Student: The target is an Sm domain-containing protein, with this sequence: MEMSKYSEQDDMTAKNPLSVIFKHVGSTITVVLKSGEKYTGILSKVDNYMNLLIDEAIEEYGDKTTRYGRVLIRGNNILYIQLNKL

The starting antibody Fv is: VH: QVQLVQSGAEVKKPGSSVKVSCKASGYTSTDYTDSWVRQAPGQGLEWMGRIIPLFDDTNYAQKFQGRVTITADKSTSTAYMELSSLRSEDTAVYYCARNGLSLLGGGLTEYWGQGTTVTVSS VL: QSVLTQPPSASGTPGQRVTISCSGSSSNFRRSRFNWYQQLPGTAPKLLIYDNNKRPRGVPDRFSGSKSGTSASLAISGLQSEDEADYYCAAQPGRLSPWVFGGGIKLTVL

A model of the two together, with the target as the first chain:
């Protein structure tokens, strides 16, 4: 699983992507899946396997945008996560 | 083959509580929700709440908030629904339903238990 | 309070196409996803349609769903005697959100 490339450089000394993601609980994040779907929403929960609960999630896939509300994303399906600055 | 097997029928007095179990066999994923739906005699379906066992995350219908508690045991693939302060209006068949949560391709999978009859009589 | 309304009954003859409706009382249903359930007597509900128009594996393609605004429809083509059942719509804004069920409709096959 890949963190946002720009976030990685700001947090190089930590080398712990889970702790970086945990700091973003309550913030809007974007998750891109290996299958190509992109979810943007508020990170509600994350576990040690990087499974995520995302609130107010909006899916983008191809040209379509779909509102899902609360979604669960399994860590093994994640290609990368884009984190907003805190 | 996936099966959801619920605990047996119960007869309860008003004011008491009931706890119904729902055990999945043949289901190996931890990525699911377990929902509880009831149906009073001759009536329609009524959603009571659900749990996401991976996060122990619950959501209850407002009508049951404060009286219902939904729990899960991931190691046994079992969900539980407890309804307290029972009234005659709570006489119903109680169903559990399990939905897979995979977002990667494929159709939605949904399995239902056989139902548990709860009778509340004075 | 958000309500889904279904007519109490419908009927058809074998081979006919029947459309079963579900009407939402609130603009909130405009963003909801609709599911349809079949319930045979004495059995648990069975999912027929999810996300407005998608069929789970094993559901015949003669069952189809659609959505218009705050309303949903289930169409059954090539009606068969085993289609006699209660049918429920349910609305959900997201996959983990609470469900609102319609009151159900009894379909009789003549």
């Amino acid at each position: 699983m890949e963190m946002s490339k720009y976030s990685e450089q700001d947090d190089m000394t930590a080398k712990n992507p889970l702790s970086v993601i945990f700091k973003h609980v309550g913030s809007t994040i974007t998750v891109v899946l290996k299958s190509g779907e992109k979810y943007t929403g508020i990170l509600s929960k994350v576990d040690n396997y990087m499974n995520l609960l995302i609130d107010e999630a909006i899916e983008e896939y191809g040209d379509k945008t779909t509102r899902y509300g609360r979604v669960l994303i399994r860590g093994n399906n994640i290609l990368y996560i884009q984190l907003n600055k805190l | 083959q996936v099966q959801l097997v619920q605990s047996g029928a119960e007869v309860k007095k008003p004011g008491s509580s009931v706890k119904v179990s729902c055990k999945a066999s043949g289901y190996t994923s931890t990525d699911y929700t377990d929902s509880w739906v009831r149906q009073a005699p001759g009536q329609g379906l009524e959603w009571m709440g659900r749990i996401i066992p991976l996060f122990d995350d619950t959501n209850y219908a407002q009508k049951f908030q404060g009286r219902v508690t939904i729990t899960a045991d991931k190691s046994t693939s079992t969900a539980y629904m407890e309804l307290s302060s029972l009234r005659s209006e709570d006489t119903a068949v109680y169903y559990c339903a399990r939905n897979g949560l995979s977002l990667l391709g494929g159709g939605l999978t949904e399995y239902w238990g056989q139902g548990t009859t709860v009778t509340v009589s004075s | 309070q958000s309500v889904l309304t279904q007519p109490p009954s419908a009927s058809g003859t074998p081979g006919q196409r029947v459309t079963i409706s579900c009407s939402g009382s609130s603009s909130n249903f405009r963003r909801s996803r609709f599911n349809w359930y079949q319930q045979l007597p004495g059995t648990a509900p069975k999912l027929l349609i999810y996300d407005n128009n998608k069929r789970p594996r094993g559901v015949p393609d003669r069952f189809s769903g659609s959505k218009s605004g705050t309303s949903a429809s289930l169409a059954i083509s090539g009606l068969q005697s085993e289609d006699e059942a209660d049918y429920y719509c349910a609305a959900q804004p997201g996959r983990l959100s609470p469900w609102v069920f319609g009151g159900g409709i009894k379909l009789t096959v003549l």

Tutor: All the structures and effects we discuss are predictions from a structural model, plausible but unconfirmed by measurement.

Student: I'll number each chain sequentially, marking the antibody's heavy and light chains H: and L: and leaving target residues unprefixed. What does H:L54K do in CDR-H2?

Tutor: It is expected to reduce affinity. The leucine rests against target N51 and L72, whereas the lysine mutant has no reliable binding pose. Putting a charge against nonpolar L72 is probably costly, because lysine prefers to stay in water. The parent sequence keeps its leucine.

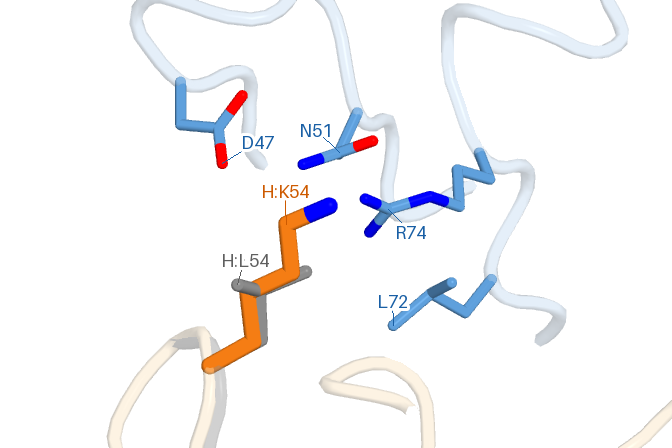
H:L54K is overlaid on the parent's pose near D47, N51, L72 and R74, with the old side chain gray, the new one orange and target residues blue. Only one of the repeated predictions is pictured each time, with dashes for its possible hydrogen bonds; the description keeps to bonds found in a majority of the models.

Student: What about L:G94A in CDR-L3?

Tutor: This should also reduce predicted affinity, so glycine stays. It only grazes Y68 and G69, yet with alanine the model cannot place the antibody confidently. There may be no room for a methyl group, or the loop may need a backbone shape that glycine adopts more easily.

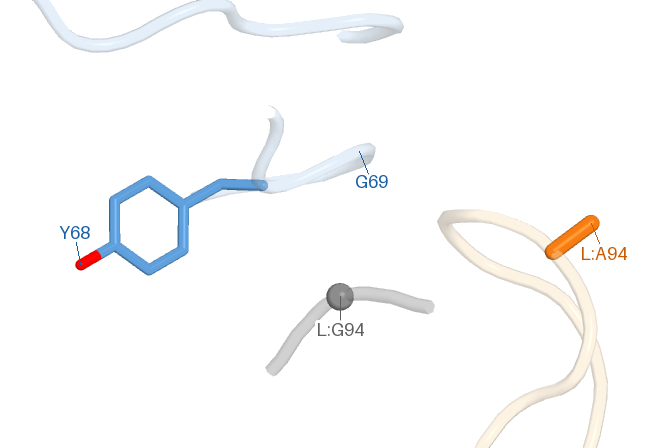
L:G94A is laid onto the parent's pose beside target Y68 and G69.

Student: How does H:L104I in CDR-H3 fare?

Tutor: Affinity is expected to stay about the same. Leucine lies against N77 in a target helix, while isoleucine, which branches closer to the backbone, makes no consistent contact. That suggests the N77 contact contributes little. The parent sequence is unchanged.

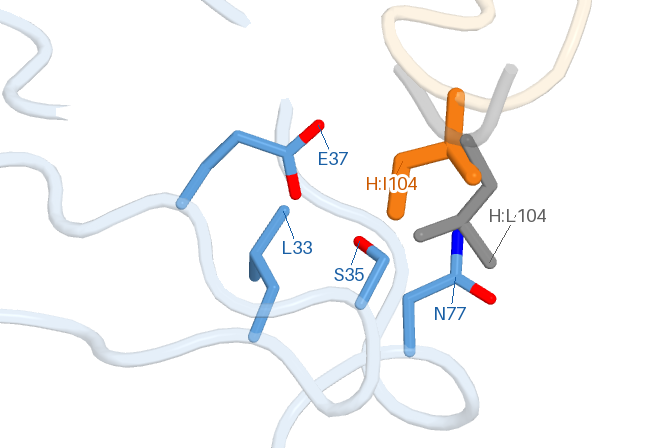
H:L104I is shown with target L33, S35, E37 and N77.

Student: And H:L101W, in the same loop?

Tutor: That mutant is expected to reduce affinity and is set aside. Leucine makes a hydrophobic contact with L72 on a target strand, but tryptophan leaves the binding pose uncertain. Its double ring is plausibly too bulky for the space.

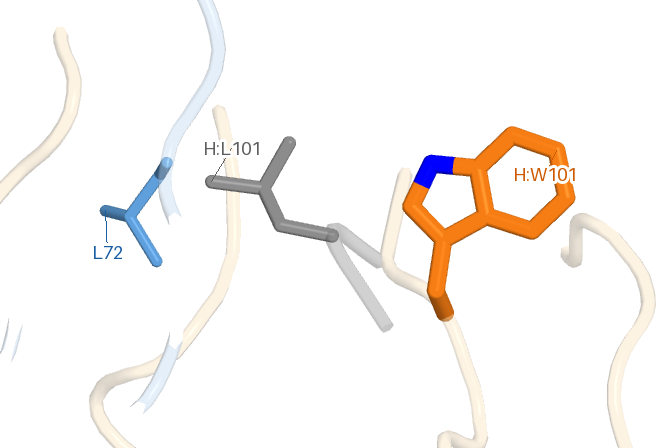
H:L101W is superimposed on the parent's pose next to target L72.

Student: What happens with H:F55Y in CDR-H2?

Tutor: Reduced affinity is the prediction. Phenylalanine nestles against a broad strand surface formed by K45, V46, D47, N51, L52, L53 and L72. Tyrosine adds only a hydroxyl, yet no dependable complex emerges. I infer that the site is snug and cannot fit or hydrogen-bond that polar group. Phenylalanine remains.

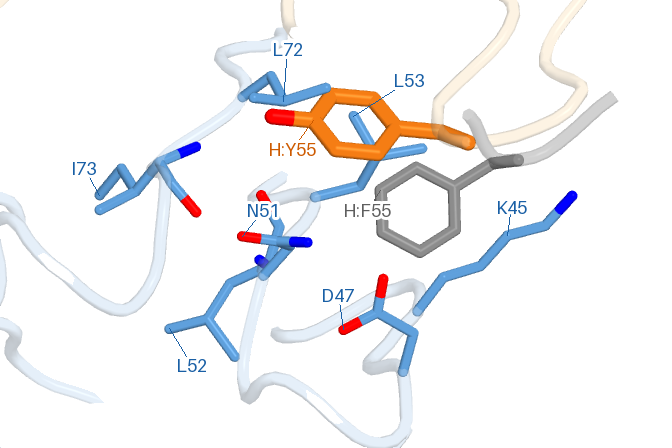
H:F55Y is placed on the parent's pose among target K45, D47, N51, L52, L53, L72 and I73.

Student: What does H:L103I do in CDR-H3?

Tutor: It leaves expected affinity essentially unchanged. Leucine touches I73, and isoleucine reaches L33 and Y39 as well. Both suit these largely nonpolar neighbors, and touching more residues need not mean a better fit. The substitution is not kept.

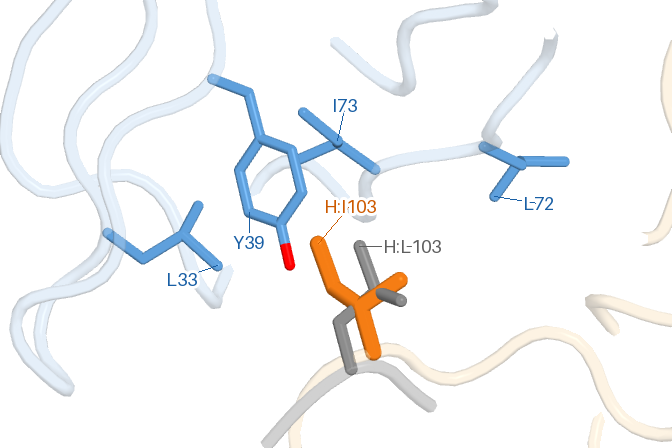
H:L103I appears with target L33, Y39, L72 and I73.

Student: How about H:D57Q in CDR-H2?

Tutor: It is expected to reduce affinity. Aspartate forms salt bridges with K45 and R70 while leaning on L53, and the glutamine mutant has no trustworthy pose. Glutamine is longer and neutral, so losing the attraction to those positive side chains is a likely cause. We retain aspartate.

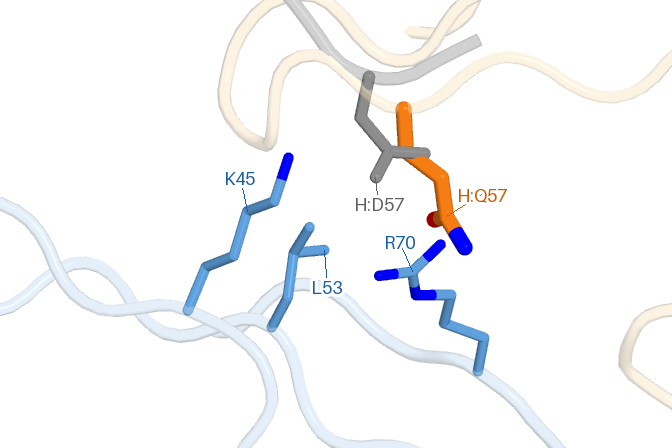
H:D57Q is overlaid on the parent's pose with target K45, L53 and R70.

Student: And L:P93E in CDR-L3?

Tutor: This substitution is expected to enhance affinity, and it enters the parent sequence. Proline and glutamate both merely brush R67 and Y68, so direct contacts don't explain the gain. The negative charge might ease repulsion between L:R31 and target R67, or removing proline might let the loop relax.

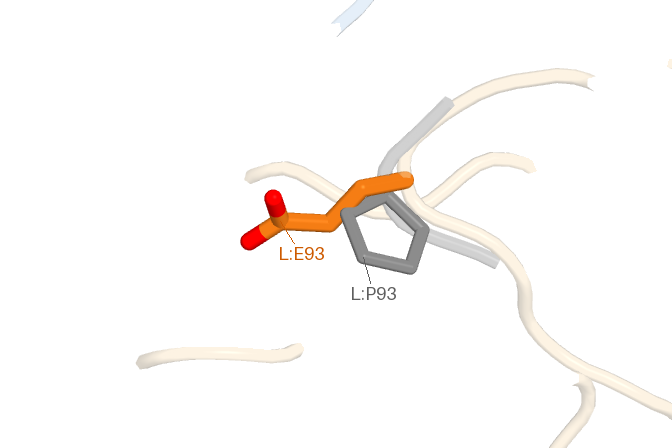
L:P93E is shown with no target residue near enough to be drawn.

Student: On that parent, what does H:L103F do?

Tutor: Little change in affinity is expected. In this parent the leucine sits against N77, whereas phenylalanine meets L72 and I73, and H:L54 gains contact with L72. Together with the isoleucine mutant, this suggests an adaptable part of CDR-H3 that accepts several hydrophobic shapes. Leucine stays.

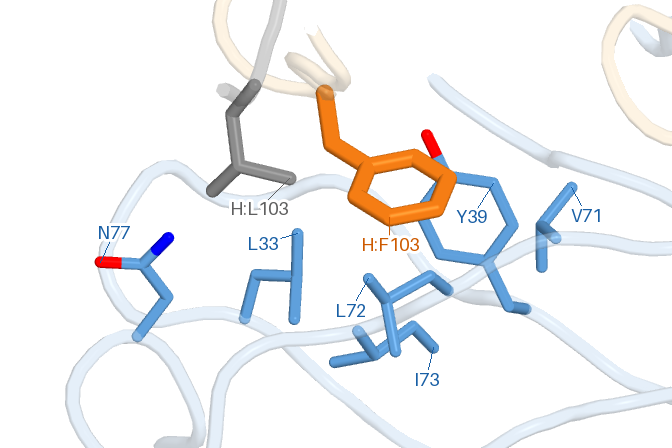
H:L103F is drawn with target L33, Y39, V71, L72, I73 and N77.

Student: What is the effect of L:L96Y in CDR-L3?

Tutor: It is predicted to reduce affinity, so the parent sequence stands. Leucine fits against R70 and V71, but with tyrosine the antibody's placement becomes doubtful. A compact aliphatic group may suit valine and the hydrocarbon stretch of arginine better than a long, rigid ring with a polar tip.

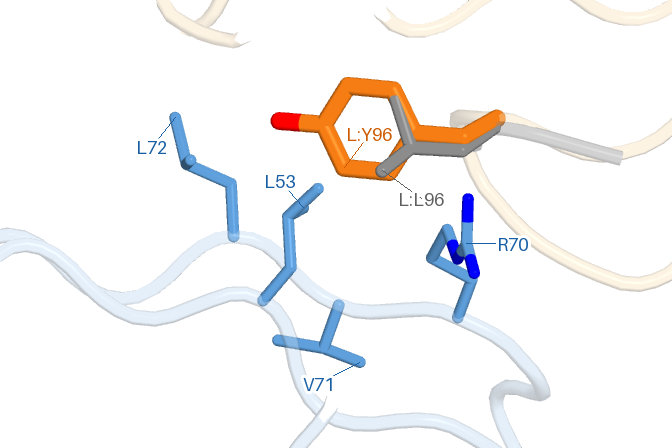
L:L96Y is shown beside target L53, R70, V71 and L72.

Student: What about H:T30N in CDR-H1?

Tutor: Enhanced affinity is expected, and the substitution is carried forward. Threonine has no persistent contact with the target, while asparagine hydrogen-bonds to R74 in a target loop. Its amide reaches farther than threonine's hydroxyl and can accept a bond from arginine, which probably explains the benefit.

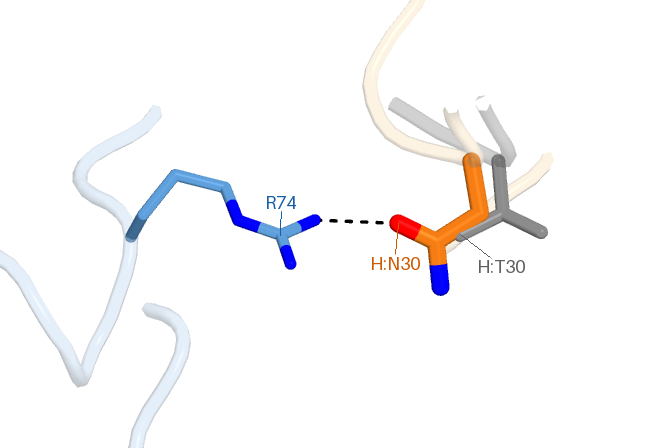
H:T30N is pictured with target R74.

Student: How does H:I52L in CDR-H2 compare?

Tutor: It is expected to enhance affinity greatly, and it joins the parent sequence. Isoleucine presses on L53, whereas leucine only skims L53 and L72. Elsewhere, H:L54 gains contact with L72, while the salt bridges from H:D31 to R74 and from H:D57 to K45 disappear. These changes don't readily account for so large a gain. Moving the side chain's branch away from the backbone may let the loop settle more comfortably.

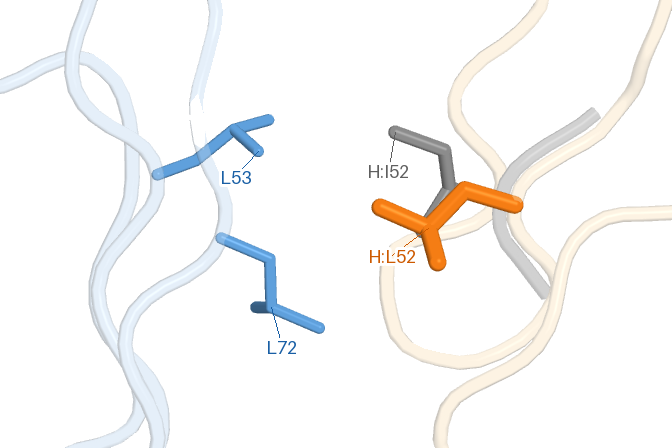
H:I52L is displayed alongside target L53 and L72.

Student: And H:F55P, farther along that loop?

Tutor: That is expected to reduce affinity sharply, and it is dropped. Here phenylalanine covers the same broad patch as before, including L53 and L72, and has a backbone hydrogen bond to K45. With proline, no convincing pose is found. Proline removes the aromatic ring and constrains the backbone, so it could disrupt both the packing and the loop's shape.

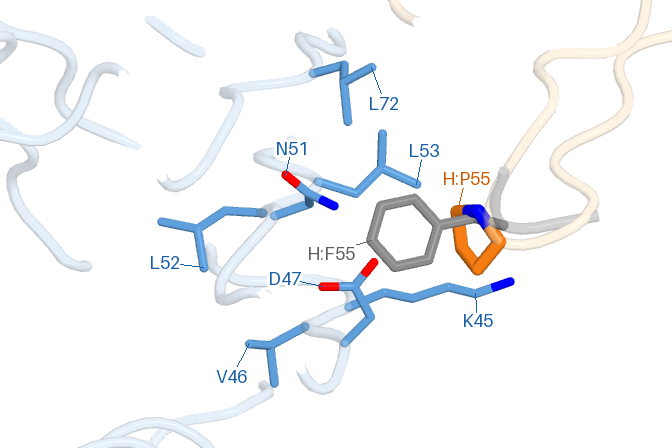
H:F55P is laid onto the parent's pose amid target K45, V46, D47, N51, L52, L53 and L72.

Student: What does H:L101V do in CDR-H3?

Tutor: Valine is expected to enhance affinity and becomes part of the parent sequence. It preserves leucine's contact with L72, while nearby H:L103 picks up Y39 and V71. The smaller side chain may let the loop lie closer to the target, which would also fit the poor result with tryptophan.

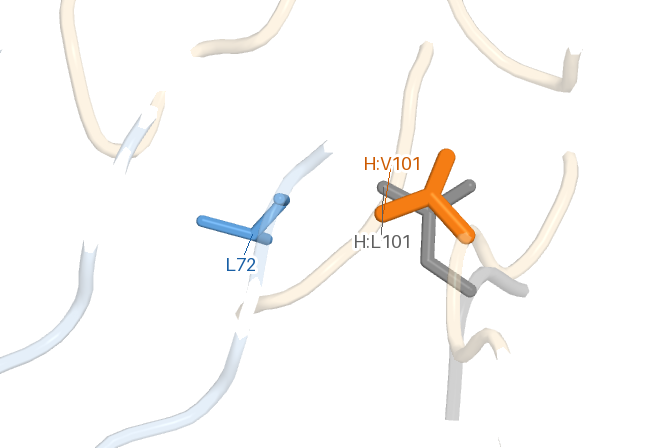
H:L101V is seen next to target L72.

Student: How about H:L54I in CDR-H2?

Tutor: Predicted affinity holds about level, so leucine is retained. Both isomers rest on N51 and L72. Set beside the lysine mutant, this suggests that hydrophobic character matters more here than the exact branching.

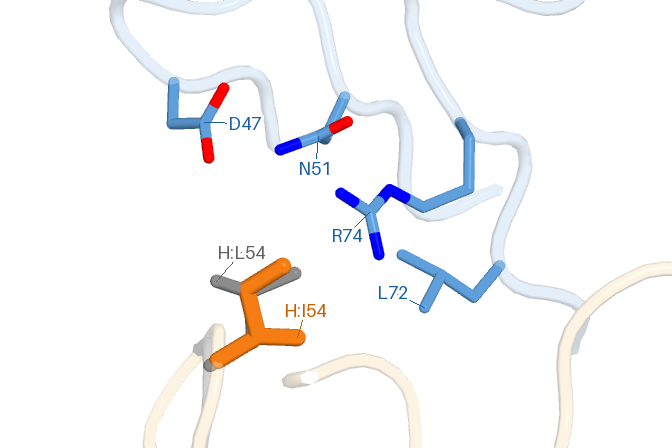
H:L54I is shown among target D47, N51, L72 and R74.

Student: And H:D31Y in CDR-H1?

Tutor: No clear shift in affinity is expected. Aspartate lies against R74, and tyrosine keeps that contact while also touching and hydrogen-bonding to N51. However, H:N30 loses its hydrogen bond to R74, so the gain and loss may cancel. The parent sequence keeps aspartate.

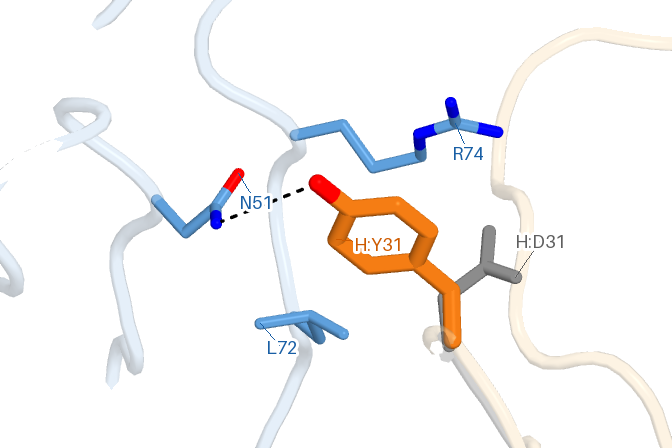
H:D31Y appears beside target N51, L72 and R74.

Student: Which design is best overall?

Tutor: The one combining L:P93E, H:T30N, H:I52L and H:L101V. Its interface is modelled with confidence, and its expected affinity is far above that of the starting antibody.

Its sequence is: VH: QVQLVQSGAEVKKPGSSVKVSCKASGYTSNDYTDSWVRQAPGQGLEWMGRILPLFDDTNYAQKFQGRVTITADKSTSTAYMELSSLRSEDTAVYYCARNGVSLLGGGLTEYWGQGTTVTVSS VL: QSVLTQPPSASGTPGQRVTISCSGSSSNFRRSRFNWYQQLPGTAPKLLIYDNNKRPRGVPDRFSGSKSGTSASLAISGLQSEDEADYYCAAQEGRLSPWVFGGGIKLTVL

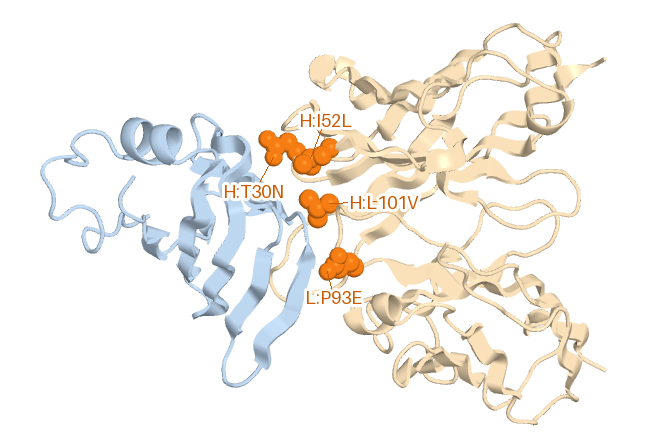
The whole final complex has the target in pale blue and the antibody in pale orange, with side chains that differ from the start as orange spheres.

Student: So what does this target want from a binder?

Tutor: The predictions favor closely fitted hydrophobic groups on the target's strands around L53, V71 and L72. Phenylalanine at H:55 appears to be the anchor, supported by leucine or isoleucine at H:54, leucine at H:52, a small valine at H:101 and leucine at L:96. H:103 is more forgiving among the hydrophobic residues tried, and H:104 accepts either leucine or isoleucine.

Around that core, they favor partners for the target's arginines: aspartate at H:57 to pair with R70, asparagine at H:30 to hydrogen-bond with R74, and glutamate at L:93 near R67 and Y68, although its role is less clear.

They argue against lysine at H:54, tyrosine or proline at H:55, large aromatic rings at H:101 or L:96, neutral glutamine at H:57, and even alanine in place of glycine at L:94. Overall, the predictions favor modest adjustments of shape within the hydrophobic core, with complementary polar groups at its edge.